The target is dihydroneopterin aldolase from Streptococcus pyogenes serotype M3.

Target sequence: MDKIVLEGCRFYGYHGAFKEEQTLGQIFLVDLELSVDLQAASLSDQLTDTVHYGIVFDSVRQLVEGGKFILIERLAGAICEQLFNEFPPIEAIKVAIKKENPPIAGHYKAVGIELERQR

Starting binder sequence: QSLREQIEMLRETIEELREVIEELREAIERGESYEGSPAYIREGETNEEMLARYEDQLRFAREALREYEERLRQ

Modelled complex:
Amino acid sequence: MDKIVLEGCRFYGYHGAFKEEQTLGQIFLVDLELSVDLQAASLSDQLTDTVHYGIVFDSVRQLVEGGKFILIERLAGAICEQLFNEFPPIEAIKVAIKKENPPIAGHYKAVGIELERQR
Amino acid sequence: QSLREQIEMLRETIEELREVIEELREAIERGESYEGSPAYIREGETNEEMLARYEDQLRFAREALREYEERLRQ
């Protein structure tokens, strides 16, 4: 299946179970792979034949920057739900969400989850 | 949350980050441990590395605020 890819999206958000996460916030990293049949767009050169990744980016931004979820799993689920609703041609979504500064002692660059959803 | 609410929250966040960073700088200067939440301290990380992480977070927050303010004006 053809894919549209958004990689390395960074948003400031306040998701998490800890008070520090909810008040100070942190940077959230979001990667997306959207399964979409791109044959028509590849032949027509028309925006109406594809899913506009700029509009996808703004939709994701609204949830990450404007929402407050305890679990990033829930945030990832909400992203999938919203994108499936907003963009009918999307058949599947792979989403990764990572926290850069969670309140977890240890050595790591980031911690997060990756999940997949089918329409 | 509306864009105006996001701007207001981010301004408060920036002020809090500035205060945490200043406290960390003062603790470093006095040769003391940072006394904030131990959950943010990473094993093997120096105070200077911790400061750099929060300074990077502040830089990103300020950039986000400018983008939000620009969007509000449009």
């Amino acid at each position: 299946m053809d894919k549209i890819v958004l990689e390395g999206c960074r948003f400031y958000g306040y998701h998490g179970a800890f008070k520090e996460e909810q008040t100070l916030g942190q940077i959230f990293l979001v990667d997306l792979e959207l399964s979409v049949d791109l044959q028509a767009a590849s032949l027509s050169d028309q925006l109406t034949d594809t899913v506009h990744y700029g509009i996808v980016f703004d939709s994701v931004r609204q949830l990450v920057e404007g929402g407050k979820f305890i679990l990033i799993e829930r945030l990832a689920g909400a992203i999938c739900e919203q994108l499936f609703n907003e963009f009918p041609p999307i058949e599947a979504i792979k989403v990764a969400i990572k926290k850069e500064n969670p309140p977890i002692a240890g050595h790591y660059k980031a911690v997060g989850i990756e999940l997949e959803r089918q329409r | 949350q509306s864009l105006r609410e996001q701007i207001e929250m981010l301004r408060e966040t920036i002020e809090e980050l500035r205060e945490v960073i200043e406290e960390l700088r003062e603790a470093i200067e006095r040769g003391e441990s940072y006394e904030g939440s131990p959950a943010y301290i990473r094993e093997g990380e120096t105070n200077e590395e911790m400061l750099a992480r929060y300074e990077d977070q502040l830089r990103f927050a300020r950039e986000a605020l400018r983008e939000y303010e620009e969007r509000l004006r449009q």

None of these binders has been made or tested, and all structures and binding effects are computed predictions.

With the starting binder as the template (the best design so far, on which each mutant is built), what does T13F+F60E+R71W do?

Result: Predicted affinity decreases sharply, and the template stays. In the template, T13 hydrogen-bonds to target Y14, F60 lies against target R10, F11, Y12 and I27, and R71 forms a salt bridge with target E65. The mutant changes the chemistry of all three and cannot be placed reliably on the target, so no single replacement can be blamed.

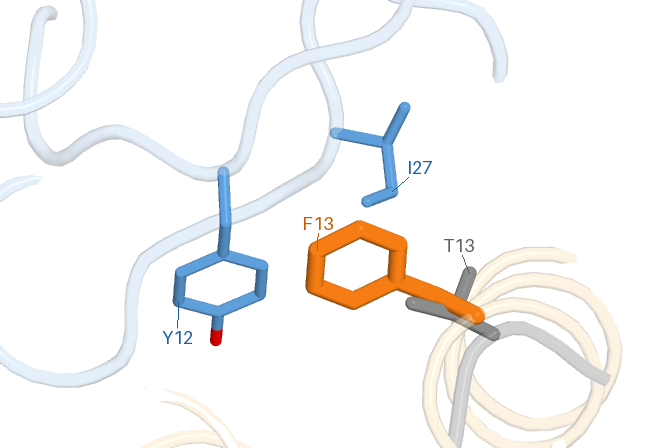
T13F near target Y12 and I27, with the old binder overlaid on the new pose, the old side chain gray, the new one orange and target residues blue. Only one of the repeated predictions is pictured each time, with dashes for its possible hydrogen bonds; some don't hold up in repeat predictions, and the text doesn't count them.

How does T46S, in the loop between the binder's helices, affect binding?

Result: Predicted affinity is essentially unchanged, and T46 is kept. Neither threonine nor serine makes a lasting contact with the target here, which probably explains why losing a methyl group matters so little.

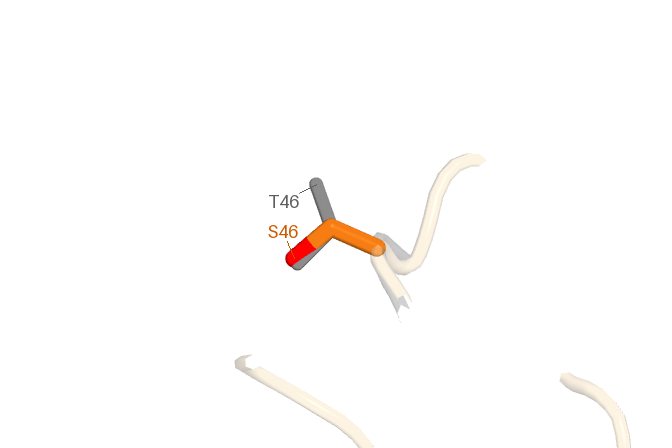
T46S, with no target residue near enough to show.

What happens with Q1M+Y54F, at the binder's N-terminus and in helix 2?

Result: The pair is predicted to improve binding, and this mutant becomes the template. Whereas Q1 only grazes target G66, M1 rests against G66 and K68 and forms a backbone-to-backbone hydrogen bond with G66. F54 lacks the hydroxyl that bonded to target N101 and only brushes that residue and L24. The better-seated terminus plausibly outweighs the lost bond, although neither replacement is tried alone.

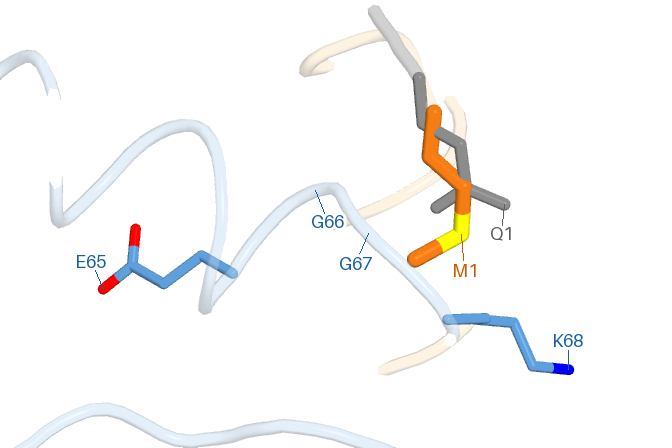
Q1M beside target E65, G66, G67 and K68.

Does the loop replacement E43Q change anything?

Result: It is computed to be neutral and is not adopted. Q43 keeps the backbone hydrogen bond to target H107 and adds side-chain bonding and packing there. Elsewhere, binder D56 gains a salt bridge to target R10, but binder S37 and R42 lose contacts with target E20, N101 and Y108. Gains and losses may cancel.

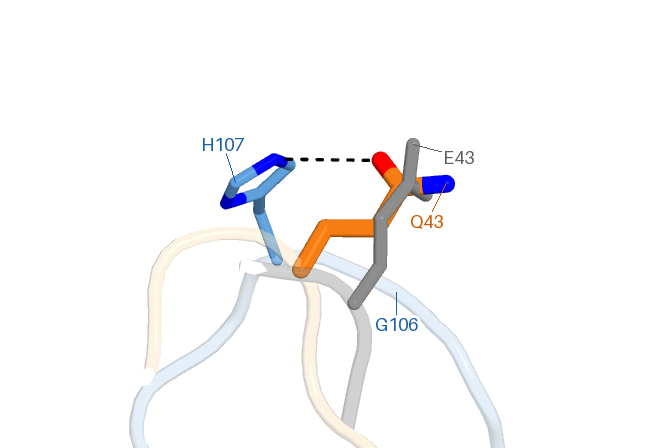
E43Q with target G106 and H107.

What follows from reversing a charge in helix 2 with R53E?

Result: Predicted affinity is lower, so R53 stays. Arginine lies along target N101 and hydrogen-bonds to it, while the shorter glutamate hardly reaches it. The bond from binder E43 to target H107 also disappears. Arginine's length and ability to donate hydrogen bonds appear to suit this site.

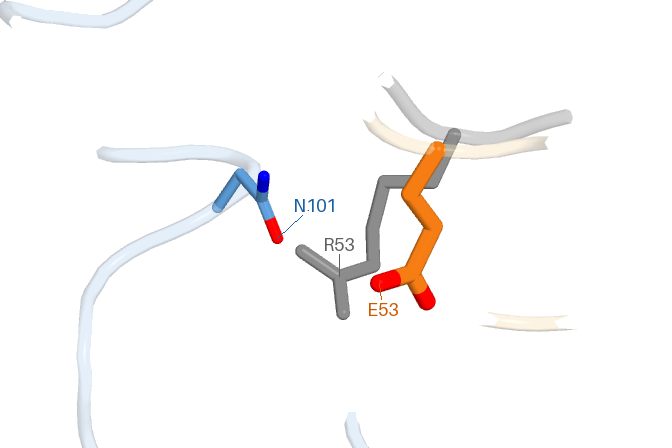
R53E next to target N101.

How does the binder fare with R42L in its loop?

Result: This replacement is expected to hurt and is dropped. R42 hydrogen-bonds to the target's E100 backbone and to N101, and leans on Y108. Leucine's side chain cannot form such bonds and only skims target P103 and I104. The binder shifts, even losing the bond between its M1 and target G66, which suggests that R42 helps position the whole molecule.

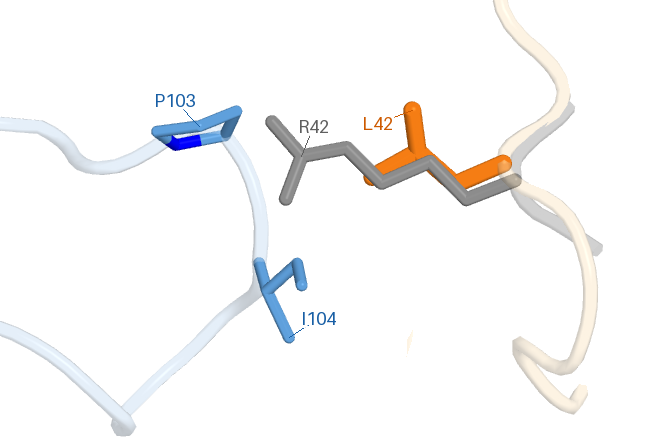
R42L near target P103 and I104, with the old binder overlaid on the new pose.

What is the effect of Q6E+F54L, one replacement in each helix?

Result: The pair is computed to be strongly unfavorable, and the template stands. Q6 sits against target E65 and G66. E6 bonds to the G66 backbone but brings a negative charge close to E65. L54 loses the light contacts that F54 makes with target L24 and N101, and helix 1 loses some packing on target Y14 and L24. Charge repulsion and removal of the aromatic ring could both contribute.

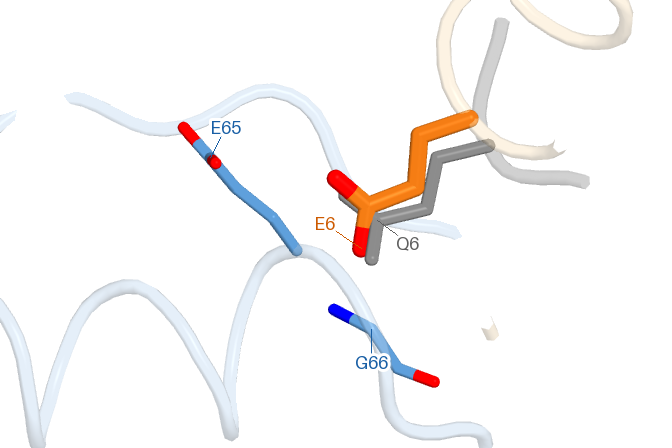
Q6E with target E65 and G66.

Does M1H+G44L help, hurt or make no difference?

Result: It is expected to hurt greatly and is discarded. In the template, M1 holds onto target G66 and K68, while G44 just brushes target H107. The mutant has no dependable modelled placement, so its contacts offer no explanation. Histidine may suit the terminus poorly, or the loop may need glycine's backbone freedom.

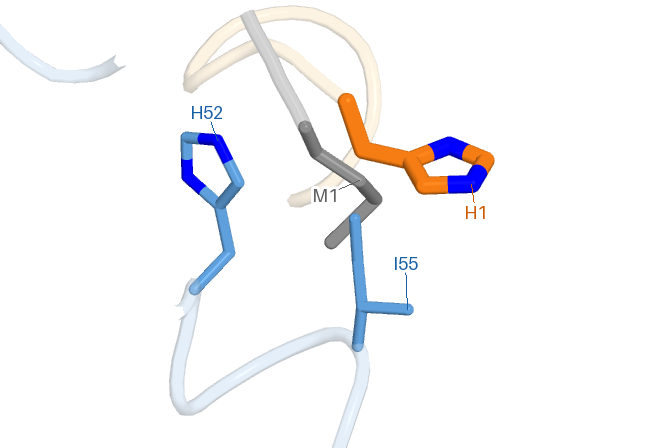
M1H near target H52 and I55, with the old binder overlaid on the new pose.

How does M1Y+M9Q+E67R compare with the template?

Result: Predicted affinity is about the same, and nothing is carried forward. Y1 reproduces methionine's contacts with target G66 and K68. In helix 1, Q9 still touches target Y14 and adds hydrogen bonds to K68 and the Q22 backbone. In helix 2, E67R removes a salt bridge to target R61, possibly offsetting those additions.

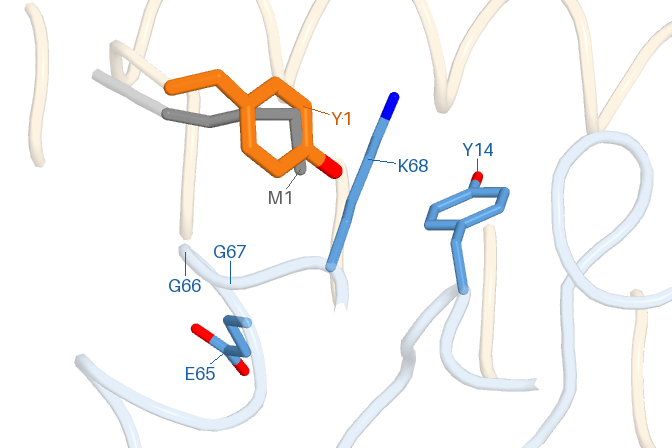
M1Y among target Y14, E65, G66, G67 and K68.

What about two aliphatic replacements, M1L+F54V?

Result: Predicted affinity decreases greatly, and the template is retained. L1 preserves the contacts with target G66 and K68, whereas V54 makes no stable contact. Binder T13 and E16 also lose their packing on target Y14 and L24, as in the mutant containing F54L. Both mutants hint that a ring at position 54 supports the interface indirectly, but neither isolates it.

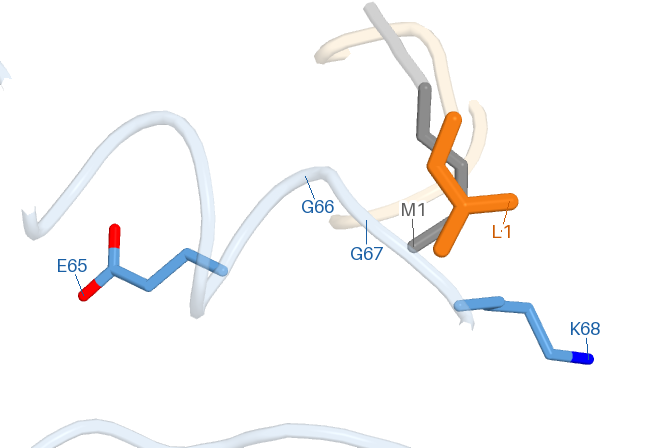
M1L beside target E65, G66, G67 and K68.

What does Q6Y do in helix 1?

Result: Predicted affinity increases, and Y6 enters the template. Where glutamine rests on target E65 and G66, tyrosine spans E65 and Y14 and hydrogen-bonds to the Y12 backbone. Binder M9 and T13 gain hydrogen bonds to target Y14 and L24, respectively. A large ring with a polar tip seems to suit this partly aromatic surface, despite the loss of the salt bridge between binder R71 and target E65.

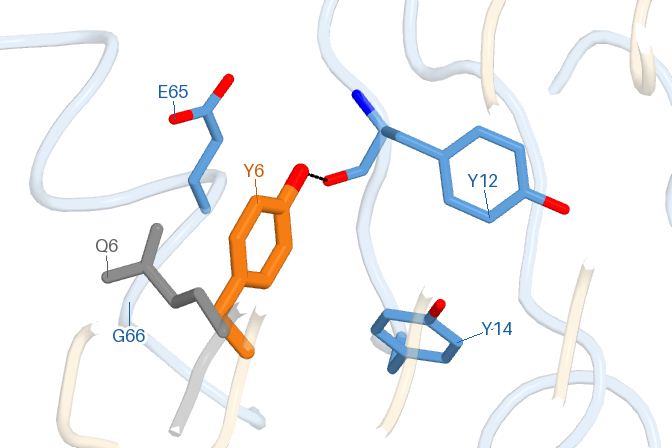
Q6Y with target Y12, Y14, E65 and G66.

What happens when M9D puts an acid in helix 1?

Result: Binding is predicted to be much the same, so M9 remains. D9 keeps the backbone hydrogen bond and packing with target Y14 and adds a salt bridge to target K68. Binder Y6 and T13, however, lose packing on target Y14 and L24, which may cancel the benefit of the charge pair.

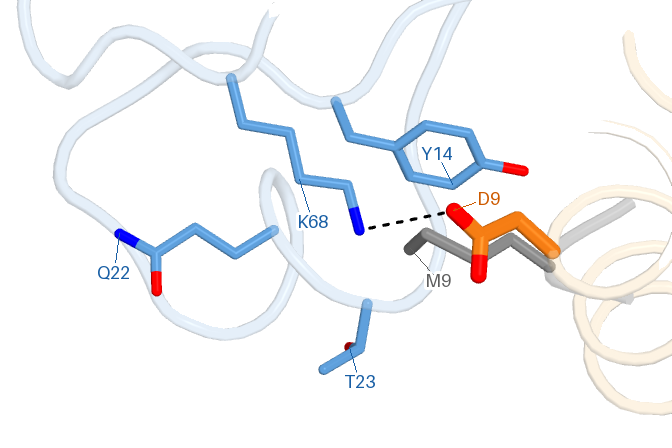
M9D with target Y14, Q22, T23 and K68.

How does the loop replacement I41H turn out?

Result: It is computed to be favorable and joins the template. Both isoleucine and histidine make the same backbone-to-backbone hydrogen bond with target G106, so the contacts do not explain the gain.

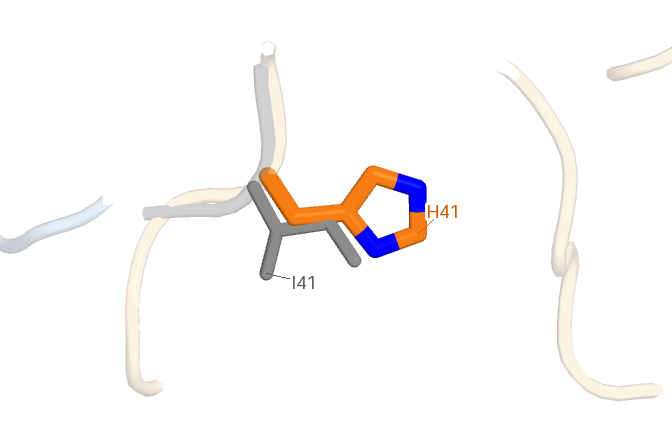
I41H, with no target residue close enough to draw.

What is the outcome of Y6Q+E16L, both in helix 1?

Result: Predicted affinity is slightly higher, and the template takes both replacements. Returning to Q6 gives up tyrosine's contacts with target Y12 and Y14, while binder R71 regains its salt bridge to target E65. L16 lies against target L24 as glutamate did, but is a better match for that hydrophobic side chain. Since Y6 was favorable earlier, L16 may be compensating for its removal, though it is not tried alone.

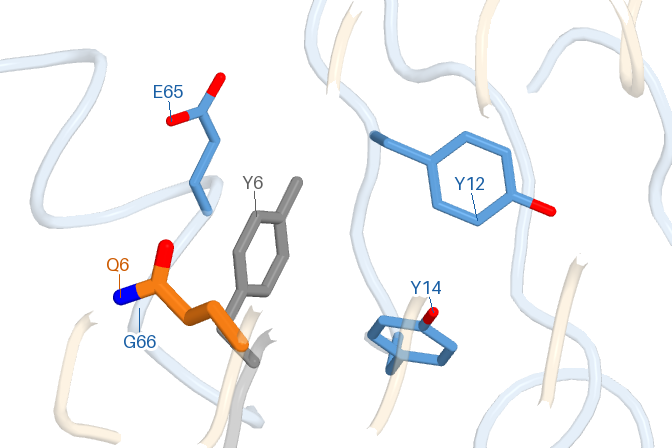
Y6Q with target Y12, Y14, E65 and G66.

How does binding respond to Q6T+F60L?

Result: The pair is predicted to impair binding severely and is rejected. T6 touches target E65, much as glutamine does. The larger change is in helix 2, where F60 covers target R10, F11, Y12 and I27 but L60 scarcely reaches R10 and Y12. The binder shifts, and its M1 loses the bond to target G66. Loss of the broad aromatic face is the likelier cause, in keeping with the mutant containing F60E.

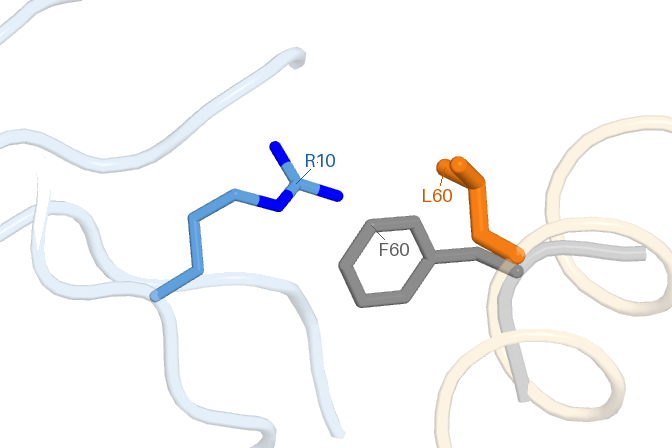
F60L near target R10, with the old binder overlaid on the new pose.

What comes of shortening two side chains with M9A+R66A?

Result: Predicted affinity barely moves, and the template is unchanged. A9 still touches target Y14 and bonds to it through the backbone, while position 66 has no lasting target contact before or after. Along with the glutamine and aspartate variants, this suggests that position 9 does not need methionine's long side chain.

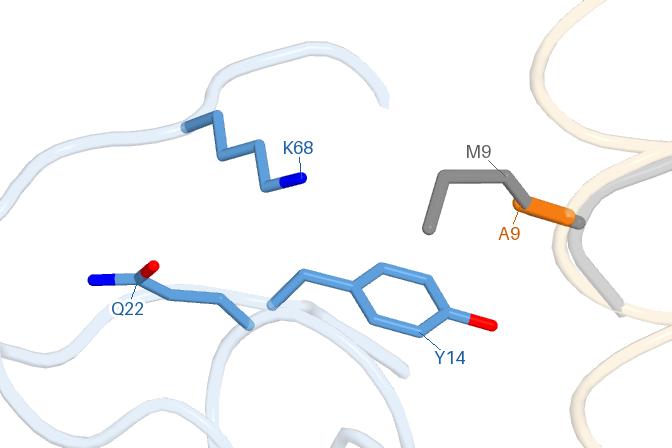
M9A with target Y14, Q22 and K68.

What if E43L+D56Y removes two of the binder's negative charges?

Result: The mutant is computed to be roughly neutral and is not kept. L43 retains the backbone bonds to target G106 and H107 and adds packing on H107. In helix 2, Y56 trades a salt bridge with target R10 for a hydrogen bond, lies against R10 and I27, and removes a like charge near target E100. Binder L16 and Y40 lose contact with target L24, perhaps balancing these gains.

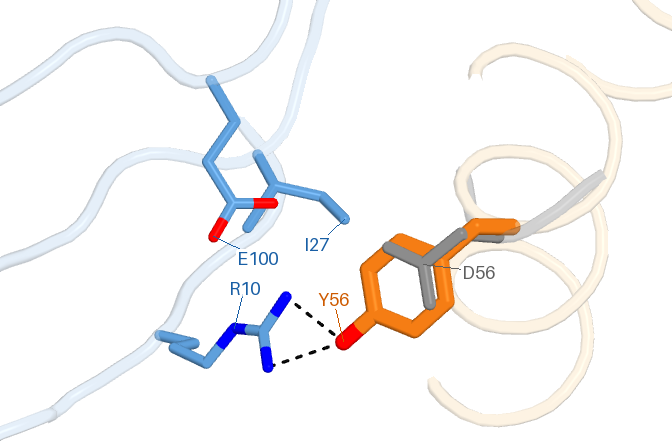
D56Y with target R10, I27 and E100.

Where does M1Q+A61V stand relative to the template?

Result: Predicted affinity is far lower, and neither replacement is kept. Q1 loses methionine's backbone bond to target G66 and its packing on K68. In helix 2, V61 touches target Y12 as alanine does, but binder L10 loses its own contact with that ring. A looser terminus and crowding by the branched valine are both plausible causes.

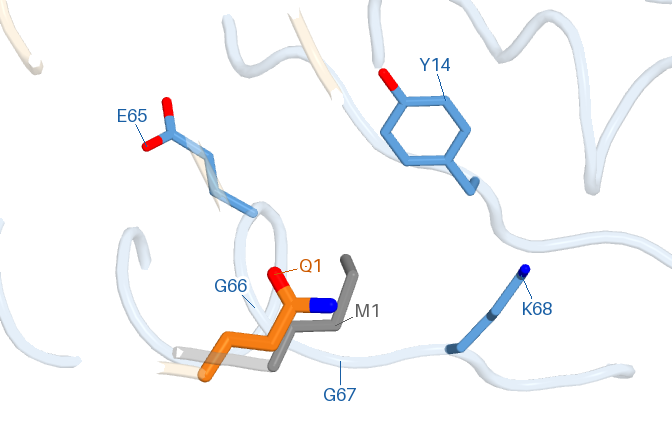
M1Q among target Y14, E65, G66, G67 and K68.

What does T13S+E15A+I21V do in helix 1?

Result: It is expected to help slightly, and this mutant becomes the template. S13 keeps threonine's packing on target Y12 and hydrogen bond to Y14, and adds bonds to the target backbone at T23 and L24. Positions 15 and 21 make no stable target contact in either form. The smaller serine may place its hydroxyl more easily, although the other replacements could contribute indirectly.

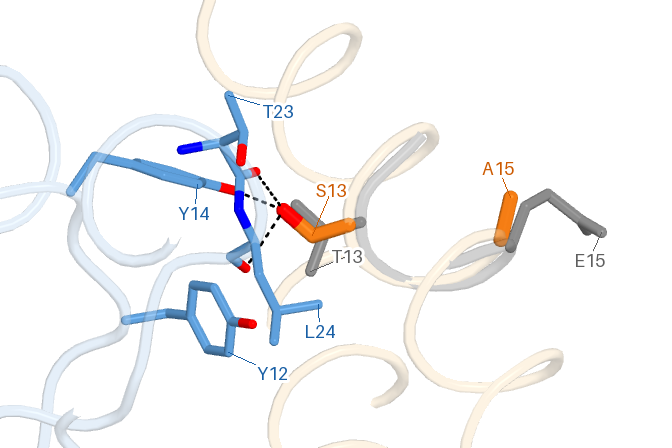
T13S and E15A, shown with target Y12, Y14, T23 and L24.

This last template is the best design overall. It differs from the start by Q1M+T13S+E15A+E16L+I21V+I41H+Y54F, its predicted affinity is far higher, and its interface is modelled with confidence.

Final binder sequence: MSLREQIEMLRESIALLREVVEELREAIERGESYEGSPAYHREGETNEEMLARFEDQLRFAREALREYEERLRQ

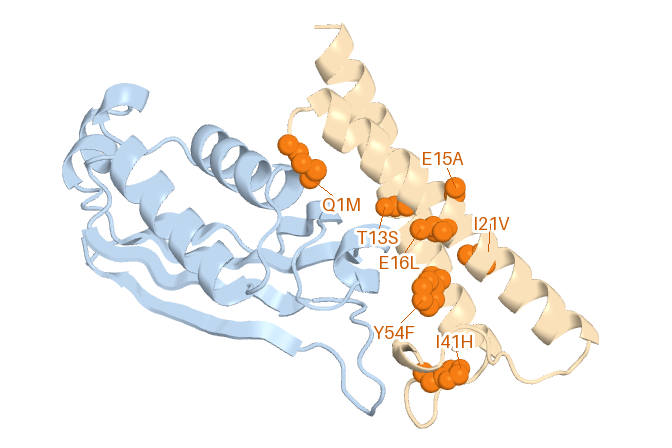
The final complex, with the target pale blue, the binder pale orange and the side chains that differ from the start as orange spheres.

The predictions favor a binder that surrounds target Y12 with closely fitting side chains: L10, a small hydroxyl-bearing residue at position 13, the hydrogen-bonding Q57, an aromatic F60 and probably a small residue at 61. Beside this cluster, binder L16 and L17 offer hydrophobic partners to target L24. At the N-terminus, methionine seats the chain against target G66 and K68, and tyrosine appears able to do the same. Binder Y68 and R71 meet target E65 with a hydrogen bond and a salt bridge.

Along target residues 100 to 108, the predictions favor backbone hydrogen bonds from binder loop positions 39, 41 and 43, with histidine preferred over isoleucine at 41 for reasons the contacts leave open. They also favor the long, hydrogen-bond-donating arginines at 42 and 53, each supported by a single-replacement mutant. Binder positions 9, 43 and 46 look tolerant, and an added contact at 9 or 43 does not by itself raise predicted affinity.

The clearest changes to avoid are R42L and R53E. On the less direct evidence of combined replacements, the predictions also disfavor losing the aromatic ring at binder position 54 or 60, adding bulk at 13, 44 or 61, putting glutamine or histidine at 1, and placing an acid at 6 beside target E65.